The surface covered by this nanobody comprised a helical face, an adjoining strand and the loop leading into that strand. It belonged to the target, a BolA family transcriptional regulator from a Legionellales bacterium. All structures and binding outcomes described here were computed, and none was measured.

Target sequence: MIDPRITALKDKLNSAFKPSFLDIIDDSHLHVGHAGAEDNKLHITIRIKAKALDNLKRIQQHKMIYSSMSKEIESHFHAISITIL

Starting nanobody: QVQLQESGGGLVQPGGSLRLSCAASGFTESILAMGWFRQAPGKEREFVAASQIAIDKINYADSVKGRFTISTDNAKNTVYLQMNSLNSGDTAVYYCAAGDESFFSSSRLDDYDYWGQGTQVTVSS

Folding the sequences together gives this model.
Amino acid sequence: MIDPRITALKDKLNSAFKPSFLDIIDDSHLHVGHAGAEDNKLHITIRIKAKALDNLKRIQQHKMIYSSMSKEIESHFHAISITIL
Amino acid sequence: QVQLQESGGGLVQPGGSLRLSCAASGFTESILAMGWFRQAPGKEREFVAASQIAIDKINYADSVKGRFTISTDNAKNTVYLQMNSLNSGDTAVYYCAAGDESFFSSSRLDDYDYWGQGTQVTVSS
């Protein structure tokens, strides 16, 4: 069952970067502590390969990815790991 | 592999100030977040402040908000904690922490992979 929050992020990243590879892994079950009101936020790993990210330092790759997200999409996620392929 | 080294701890009078520094070395290219935790004797380690470098976000614990300021020098891979208006409740070992993920909410201990040895801050009259 695919979380619609992950689908929305995948669509945004596909549109913004037109990647040759994109996968989003829901890691929430590995990282959820004993949380209260914030338990409904996801921990994800983004695996992405896109020409726009080539030949950039890691910090700049991450900044580009985060700047493509809306504030509403950020509200769904506690943490994001990024693997640039 | 990242190594963290804190400095700047010491003894200070109530109402006083201290500035902590934490320098990162090793594979620092992986660092996306740096922050401070503290642990008083007999208590659990608690969050103080964090800077999320890639998303330009800063978070503070409620108990220090308005009194402590976190800042970074990304060129030197160094994070600072300016502590003002110190009181006895601030006495603790302060630990620098670093992680290679970005976090959009309150920082937890398990959000960080690398830890310093700690620096003692003692507030006494």
């Amino acid at each position: 069952m695919i979380d619609p929050r992950i689908t929305a992020l995948k669509d945004k990243l596909n549109s913004a970067f037109k990647p040759s590879f994109l996968d989003i892994i829901d890691d929430s079950h590995l990282h959820v502590g004993h949380a209260g009101a914030e338990d409904n936020k996801l921990h994800i790993t983004i695996r992405i390969k896109a020409k726009a990210l080539d030949n950039l330092k890691r910090i700049q790759q991450h900044k580009m990815i985060y700047s493509s997200m809306s504030k509403e999409i950020e509200s769904h996620f506690h943490a994001i790991s990024i693997t640039i392929l | 592999q990242v190594q963290l080294q804190e400095s700047g701890g010491g003894l200070v009078q109530p109402g006083g100030s201290l500035r902590l520094s934490c320098a990162a070395s090793g594979f620092t290219e992986s660092i996306l977040a740096m922050g401070w935790f503290r642990q008083a004797p007999g208590k659990e380690r608690e969050f103080v402040a964090a800077s999320q470098i890639a998303i330009d976000k800063i978070n503070y614990a409620d108990s220090v908000k308005g009194r402590f300021t976190i800042s970074t020098d990304n060129a030197k891979n160094t994070v600072y904690l300016q502590m003002n208006s110190l009181n006895s409740g601030d006495t603790a070992v302060y630990y620098c922490a670093a992680g290679d993920e970005s976090f959009f909410s309150s920082s937890r201990l398990d959000d960080y992979d690398y830890w310093g040895q700690g620096t003692q801050v003692t507030v006494s009259s």

Numbering runs sequentially along each chain, without an antibody scheme. At the start, the binder's CDR1 and CDR2 loops met the target's helical residues Arg58, His62 and Tyr66, while CDR3 ran alongside target residues His78 to Ser81. Each candidate was made by mutating the running best, initially this design, and was compared with it.

## Candidate 1

With aspartate in place of Leu32 and serine in place of Arg108, predicted engagement of the target waned. In CDR1, Leu32 had rested against the target's Arg58 and His62; in CDR3, Arg108 had lain against its His78. Both replacements were smaller and may have covered less surface, but the candidate could not be placed reliably.

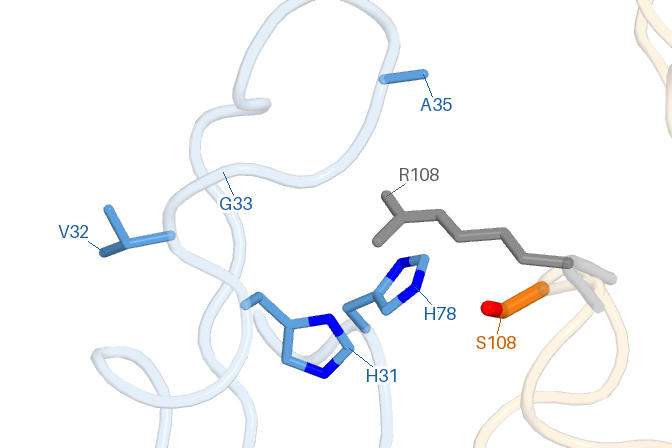
Serine in place of Arg108 near the target's His31 and His78, with the old side chain gray, the new one orange and target residues blue. Dashes in these pictures mark polar contacts in a single prediction; the text counts only contacts that most of the models share.

## Candidate 2

The predicted outcome of histidine in place of Leu32 and phenylalanine in place of Arg108 was a loss. The binding geometry was again uncertain. Both failures put a polar group at position 32, hinting at a need for hydrophobic character, although position 108 changed each time too.

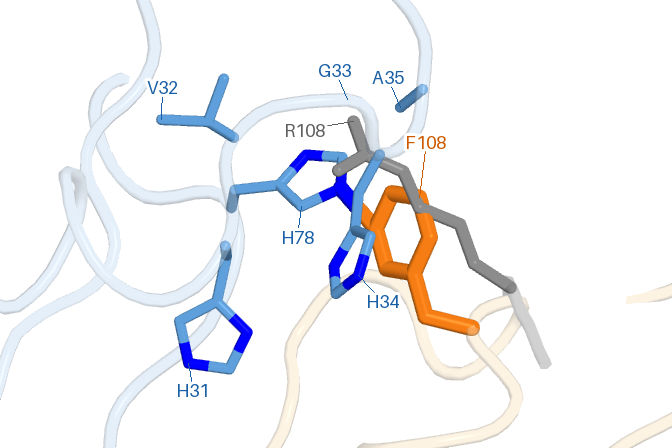
Phenylalanine in place of Arg108 near the target's His31, His34 and His78.

## Candidate 3

Modeling suggested that, with threonine in place of Ser30, lysine in place of Glu101 and tyrosine in place of Phe104, the binder roughly retained its affinity. Ser30 had made a backbone hydrogen bond to the target's Arg58, and Glu101 had hydrogen-bonded to its Ser81. Phe104 had nestled among the target's Tyr66, Glu74, Phe77 and Ile80. Tyrosine preserved the aromatic ring, but the new contacts were unresolved, and the mutations were not kept.

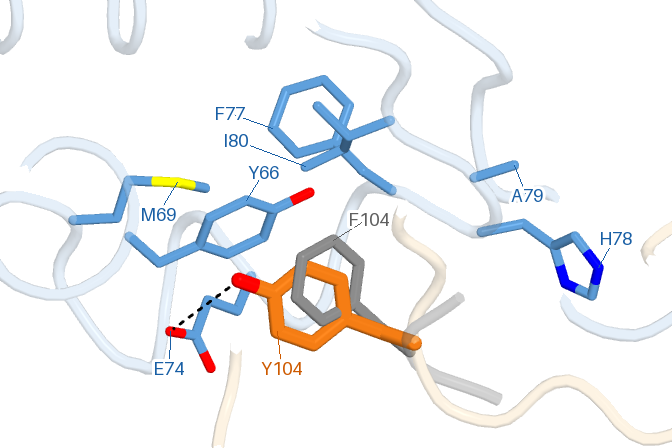
Tyrosine in place of Phe104 among the target's Tyr66, Glu74, Phe77 and Ile80.

## Candidate 4

Tyrosine in place of Ser30, glutamate in place of Leu32 and asparagine in place of Phe104 appeared to impair modeled binding. No dependable complex emerged. Replacing two hydrophobic contact residues with polar ones was a plausible cause.

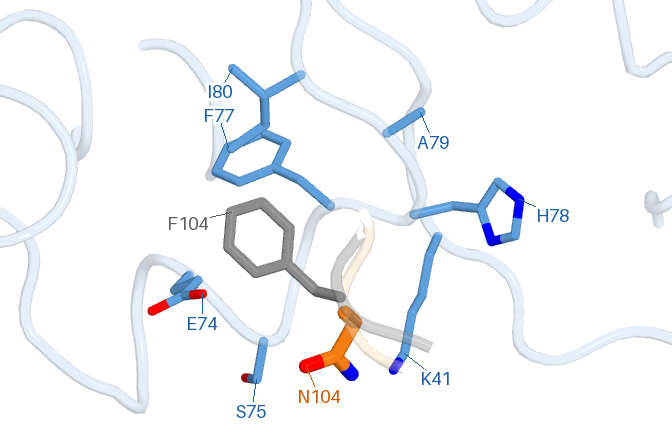
Asparagine in place of Phe104 near the target's Glu74, Phe77 and Ile80.

## Candidate 5

With leucine in place of Ile53, arginine in place of Ser102 and histidine in place of Phe104, predicted engagement persisted essentially unchanged. Ile53, in CDR2, had only grazed the target's Ile59 and Lys63. Ser102 had hydrogen-bonded to the target's Tyr66 and paired backbones with its Ile80. The candidate's placement was too uncertain to show what survived, and it was set aside.

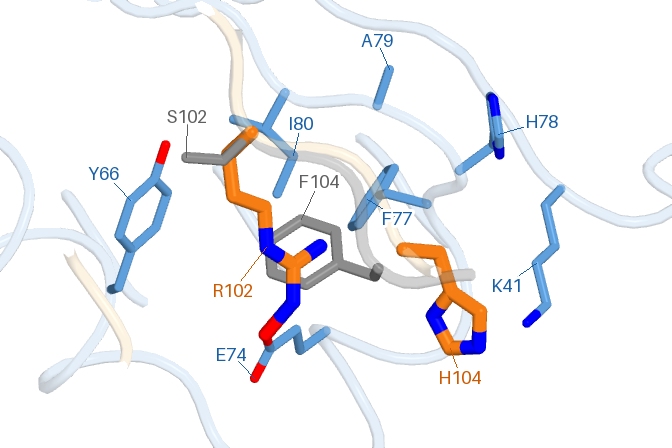
Histidine in place of Phe104 and arginine in place of Ser102, with the target's Tyr66, Phe77 and Ile80.

## Candidate 6

Proline in place of Asp100 and methionine in place of Phe103 brought a predicted loss. Asp100 had made a backbone hydrogen bond to the target's Arg58, and Phe103 had covered its Ala79. Proline restricts the backbone and may have distorted CDR3, though no reliable structure was available to check this.

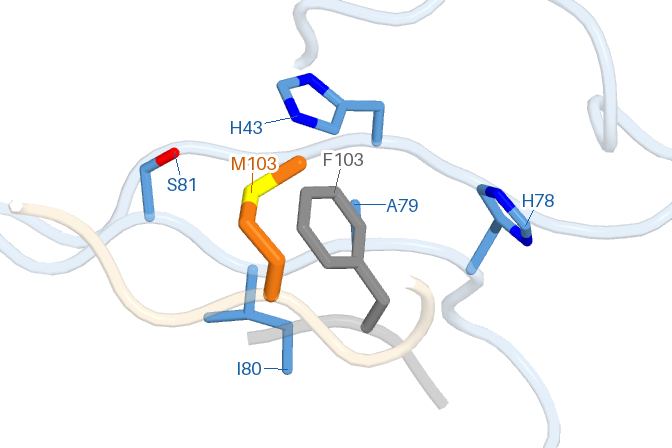
Methionine in place of Phe103 near the target's His43, His78 and Ala79.

## Candidate 7

Given threonine in place of Ser102 and isoleucine in place of Phe104, the binder approximately retained its modeled affinity. Thr102 hydrogen-bonded to the target's His62 instead of its Tyr66. Ile104 still touched the target's Tyr66, Phe77 and Ile80, suggesting that an aliphatic group could occupy this site. Both positions lost their backbone pairing, while the binder's Ser105 gained one with the target's His78. Neither mutation was kept.

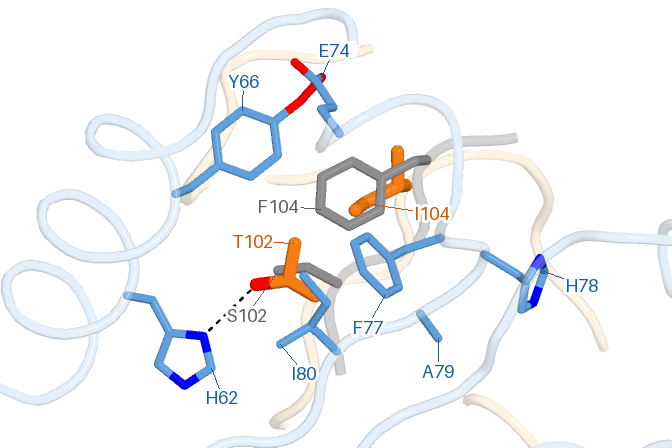
Isoleucine in place of Phe104 and threonine in place of Ser102, with the target's His62, Tyr66, Phe77 and Ile80.

## Candidate 8

Lysine in place of Ile55 and glutamine in place of Asp100 appeared to impair predicted binding. Ile55, in CDR2, had leaned on the target's Tyr66. Both mutations made the binder more positive, perhaps unfavorably near the target's Arg58 and Lys63, but the new arrangement remained undetermined.

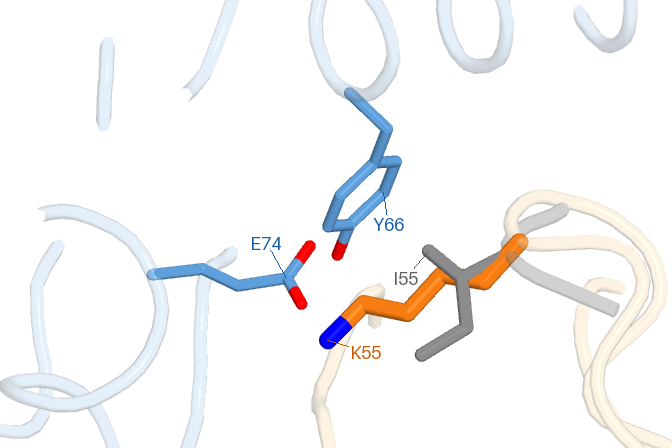
Lysine in place of Ile55 near the target's Tyr66 and Glu74.

## Candidate 9

With proline in place of Phe103 and tyrosine in place of Ser105, predicted engagement waned. Ser105 had hydrogen-bonded to the target's His78. Proline might have strained the segment that paired with the target's backbone, or tyrosine might have been hard to accommodate; the model was too uncertain to decide.

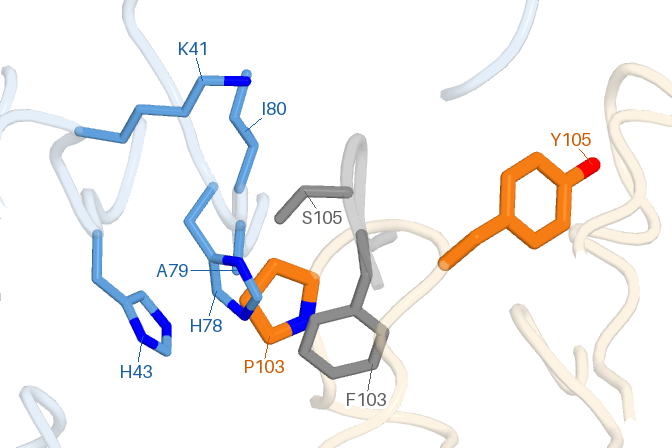
Tyrosine in place of Ser105 and proline in place of Phe103, laid onto the earlier design's pose near the target's His78 and Ala79.

## Candidate 10

Glutamate in place of Asp100, aspartate in place of Ser102 and arginine in place of Ser105 produced no clear predicted change. Glu100 preserved the acidic charge and the backbone bond to the target's Arg58. Asp102 kept the serine's contacts and added a hydrogen bond to the target's His62, whereas Arg105 lost the bond to its His78. Gain and loss may have canceled, and the running best stood.

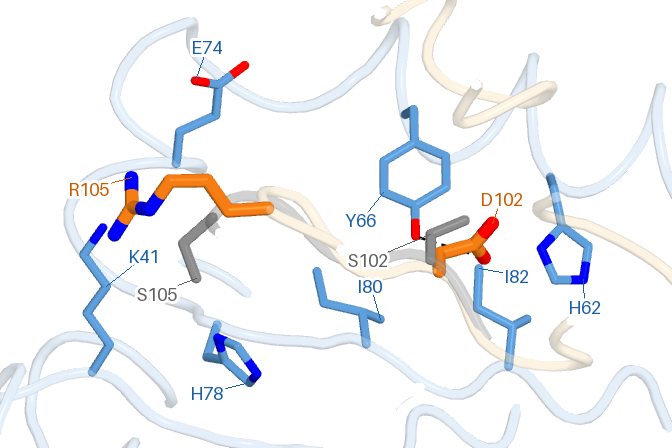
Aspartate in place of Ser102 and arginine in place of Ser105, with the target's His62, Tyr66 and His78.

## Candidate 11

Modeling suggested that, with aspartate in place of Glu29 and glutamine in place of Arg108, affinity stayed about level. Position 29 remained at the fringe of the interface, by the target's Arg58. Gln108 touched the target's His34 instead of its His78, so the arginine seemed dispensable. The binder's Lys57 gained a salt bridge to the target's Glu74, but the candidate was not adopted.

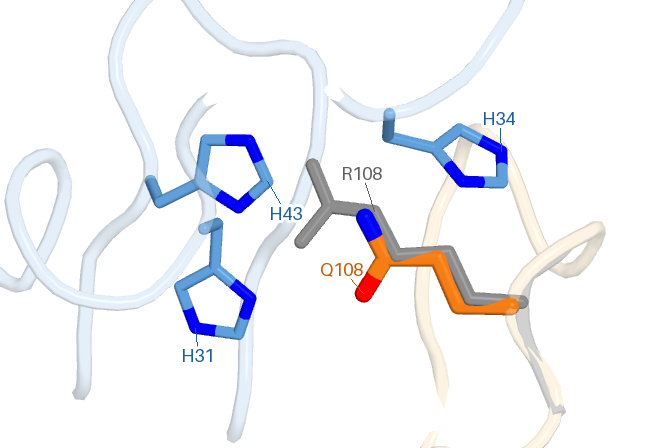
Glutamine in place of Arg108 near the target's His31, His34 and His43, with the old binder laid onto the new pose.

## Candidate 12

Aspartate in place of Ser102, tyrosine in place of Phe103 and glycine in place of Phe104 appeared to impair modeled binding. No trustworthy placement was found. Since Asp102 had been tolerated in candidate 10, suspicion fell mainly on Gly104, which removed a well-embedded side chain and may have loosened the loop.

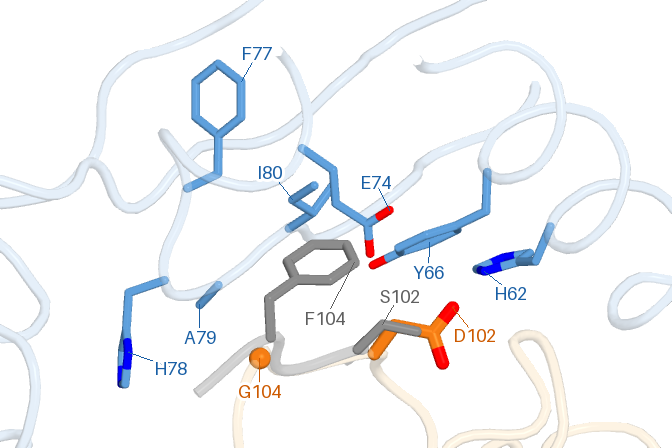
Aspartate in place of Ser102 and glycine in place of Phe104, with the target's Tyr66, Phe77 and Ile80.

## Candidate 13

With arginine in place of Ser30, lysine in place of Asp100 and tyrosine in place of Ser106, predicted engagement waned. Ser106 had only brushed the target's His78, but the other two positions had bonded to its Arg58. Repulsion between that arginine and two new positive charges was plausible, although the complex was poorly defined.

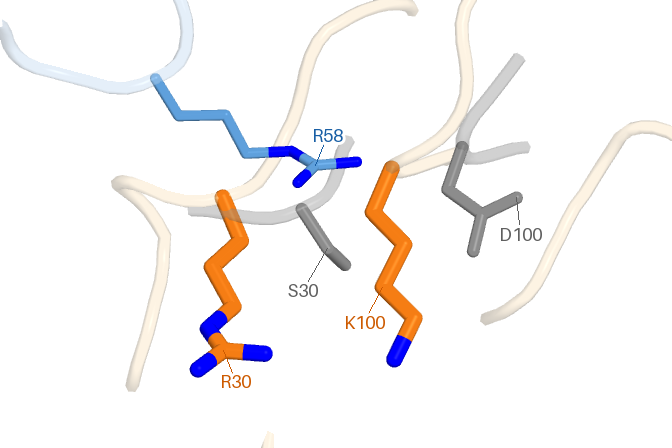
Arginine in place of Ser30 and lysine in place of Asp100 near the target's Arg58.

## Candidate 14

The predicted outcome of isoleucine in place of Phe103 and tyrosine in place of Asp111 was an improvement. Asp111, in CDR3, had offered a hydrogen bond to the target's His78. Tyr111 instead spread across the target's His31, His43, His78 and Ala79, while Ile103 touched the last two only lightly. A broad aromatic ring probably suited this histidine-rich patch, though neither mutation was tested alone. The binder's Lys57 also formed a salt bridge with the target's Glu74. This candidate became the running best.

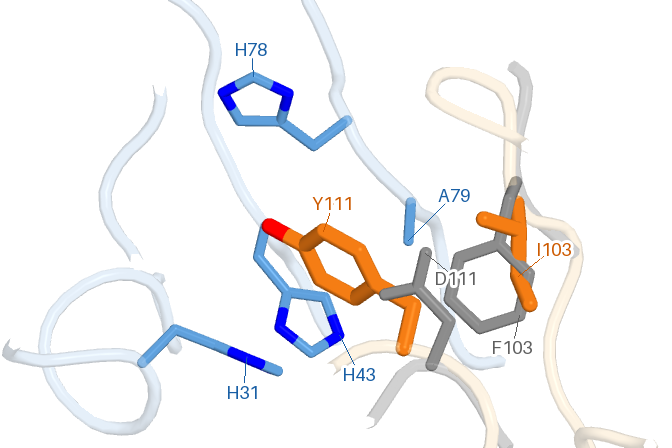
Tyrosine in place of Asp111 and isoleucine in place of Phe103, with the target's His31, His43, His78 and Ala79.

## Candidate 15

Modeling suggested that, with methionine in place of Leu32, leucine in place of Ile53 and alanine in place of Ile55, the binder gained affinity. In the running best, Leu32 had contacted only the target's His62; Met32 reached its Arg58 and Ile59 as well. A flexible nonpolar chain seemed to fit where polar ones had not. Position 53 exchanged contact with the target's Ile59 for a backbone hydrogen bond to its Lys63, and the small Ala55 still met its Tyr66. All three mutations were carried forward.

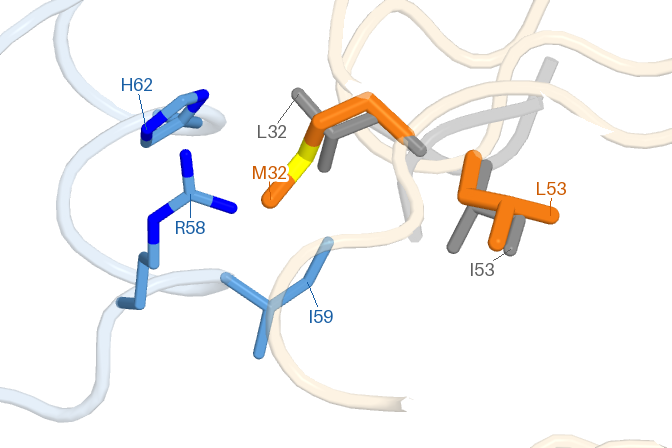
Methionine in place of Leu32 and leucine in place of Ile53, with the target's Arg58, Ile59 and His62.

## Candidate 16

Leucine in place of Glu101, methionine in place of Ser102 and histidine in place of Asp110 appeared to enhance predicted binding. Leu101 gave up a hydrogen bond to the target's His43 but kept the surrounding contacts and added its Ile80. Met102 lost the hydrogen bond to the target's Tyr66, yet lay against that ring, Ile80 and Ile82 with backbone pairing intact. His110 made no stable contact, whereas Asp110 had bonded to the target's His31 and His34. Added hydrophobic burial may have outweighed the lost bonds. This candidate became the running best.

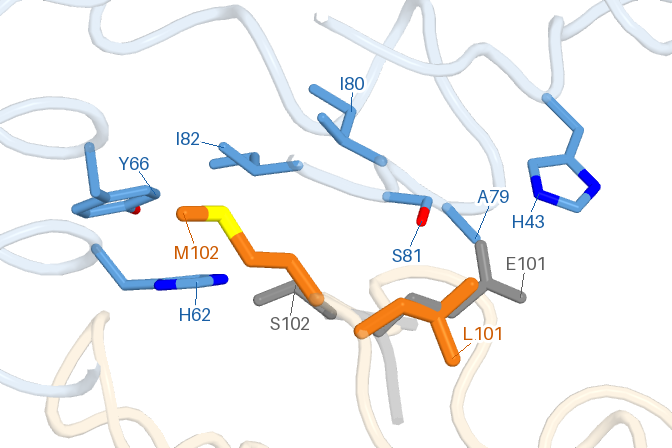
Methionine in place of Ser102 and leucine in place of Glu101, with the target's His43, Tyr66, Ile80 and Ile82.

## Candidate 17

With serine in place of Phe104, tyrosine in place of Ser105 and phenylalanine in place of Tyr111, predicted engagement waned sharply. Ser104 hydrogen-bonded to the target's backbone at Phe77 and His78 but lost all of the ring's packing. Tyr105 lost the serine's bonds to the target's His78, and Phe111 drew away from its His43 and His78. Hydrogen bonds apparently could not compensate for an emptied hydrophobic site. The mutations were discarded.

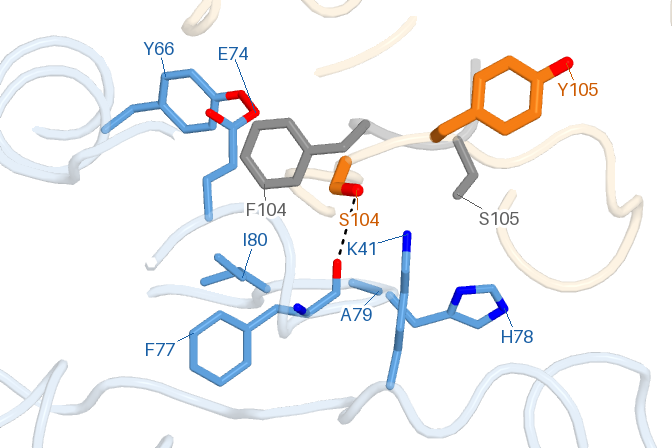
Serine in place of Phe104 and tyrosine in place of Ser105, with the target's Tyr66, Phe77, His78 and Ile80.

## Candidate 18

Serine in place of Leu101, asparagine in place of Arg108 and phenylalanine in place of Tyr111 made little predicted difference. Ser101 traded packing for a hydrogen bond to the target's Ser81, and Asn108 let go of its His78. Phe111 kept the tyrosine's contacts and added the target's His31. The hydroxyl thus seemed unnecessary, pointing to positions 104 and 105 as the likelier source of the previous loss. The running best stood.

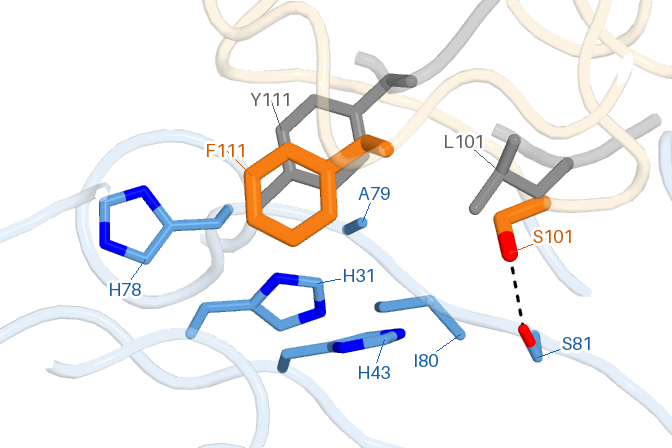
Phenylalanine in place of Tyr111 and serine in place of Leu101, with the target's His31, His43, His78 and Ser81.

## Candidate 19

Modeling suggested that, with arginine in place of Glu29, leucine in place of Ala54 and valine in place of Ile103, the binder lost much of its affinity. Ala54 had sat against the target's His62 and Lys63, where leucine may have been too bulky. Arg29 might also have repelled the target's Arg58, while position 103 had made only slight contact. Without a credible complex, the cause remained open.

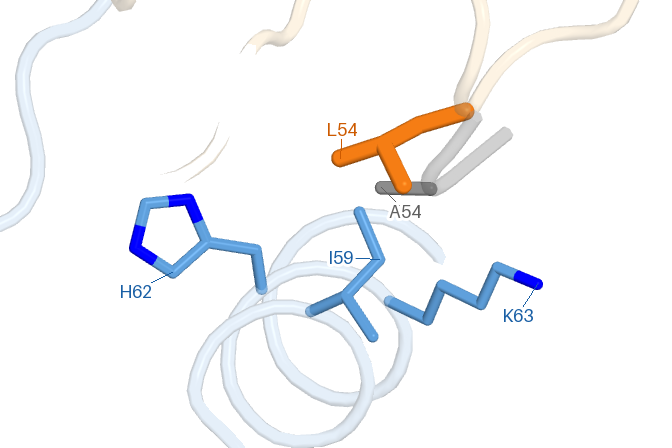
Leucine in place of Ala54 near the target's Ile59, His62 and Lys63.

## The overall best

Candidate 16 was the best design, with a confidently modeled interface and predicted binding far better than at the start. It combined the mutations of candidates 14, 15 and 16.

Final nanobody: QVQLQESGGGLVQPGGSLRLSCAASGFTESIMAMGWFRQAPGKEREFVAASQLAADKINYADSVKGRFTISTDNAKNTVYLQMNSLNSGDTAVYYCAAGDLMIFSSSRLHYYDYWGQGTQVTVSS

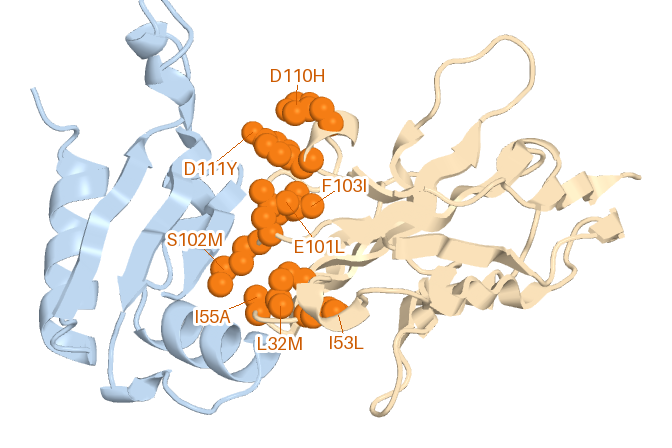
The final complex, with the target pale blue, the binder pale orange and side chains that differ from the start as orange spheres.

Although mutations always came in groups, the predictions favored a consistent arrangement. CDR3 carried the center of the interface, pairing its backbone with the target's His78 and Ile80. Binder position 104 needed bulk, preferably hydrophobic, among the target's Tyr66, Phe77 and Ile80. Methionine at 102 suited the target's Ile80 and Ile82, serine at 105 bonded to its His78, and an aromatic ring at 111 covered its His43, His78 and Ala79. Positions 101 and 108 were more permissive. Along the helices, the models favored methionine at binder position 32, alanines at 54 and 55, and Lys57 opposite the target's Glu74.

The predictions argued against polar residues at binder position 32, glycine, serine or asparagine at 104, tyrosine at 105, proline at 100 or 103, and added positive charge near the target's Arg58.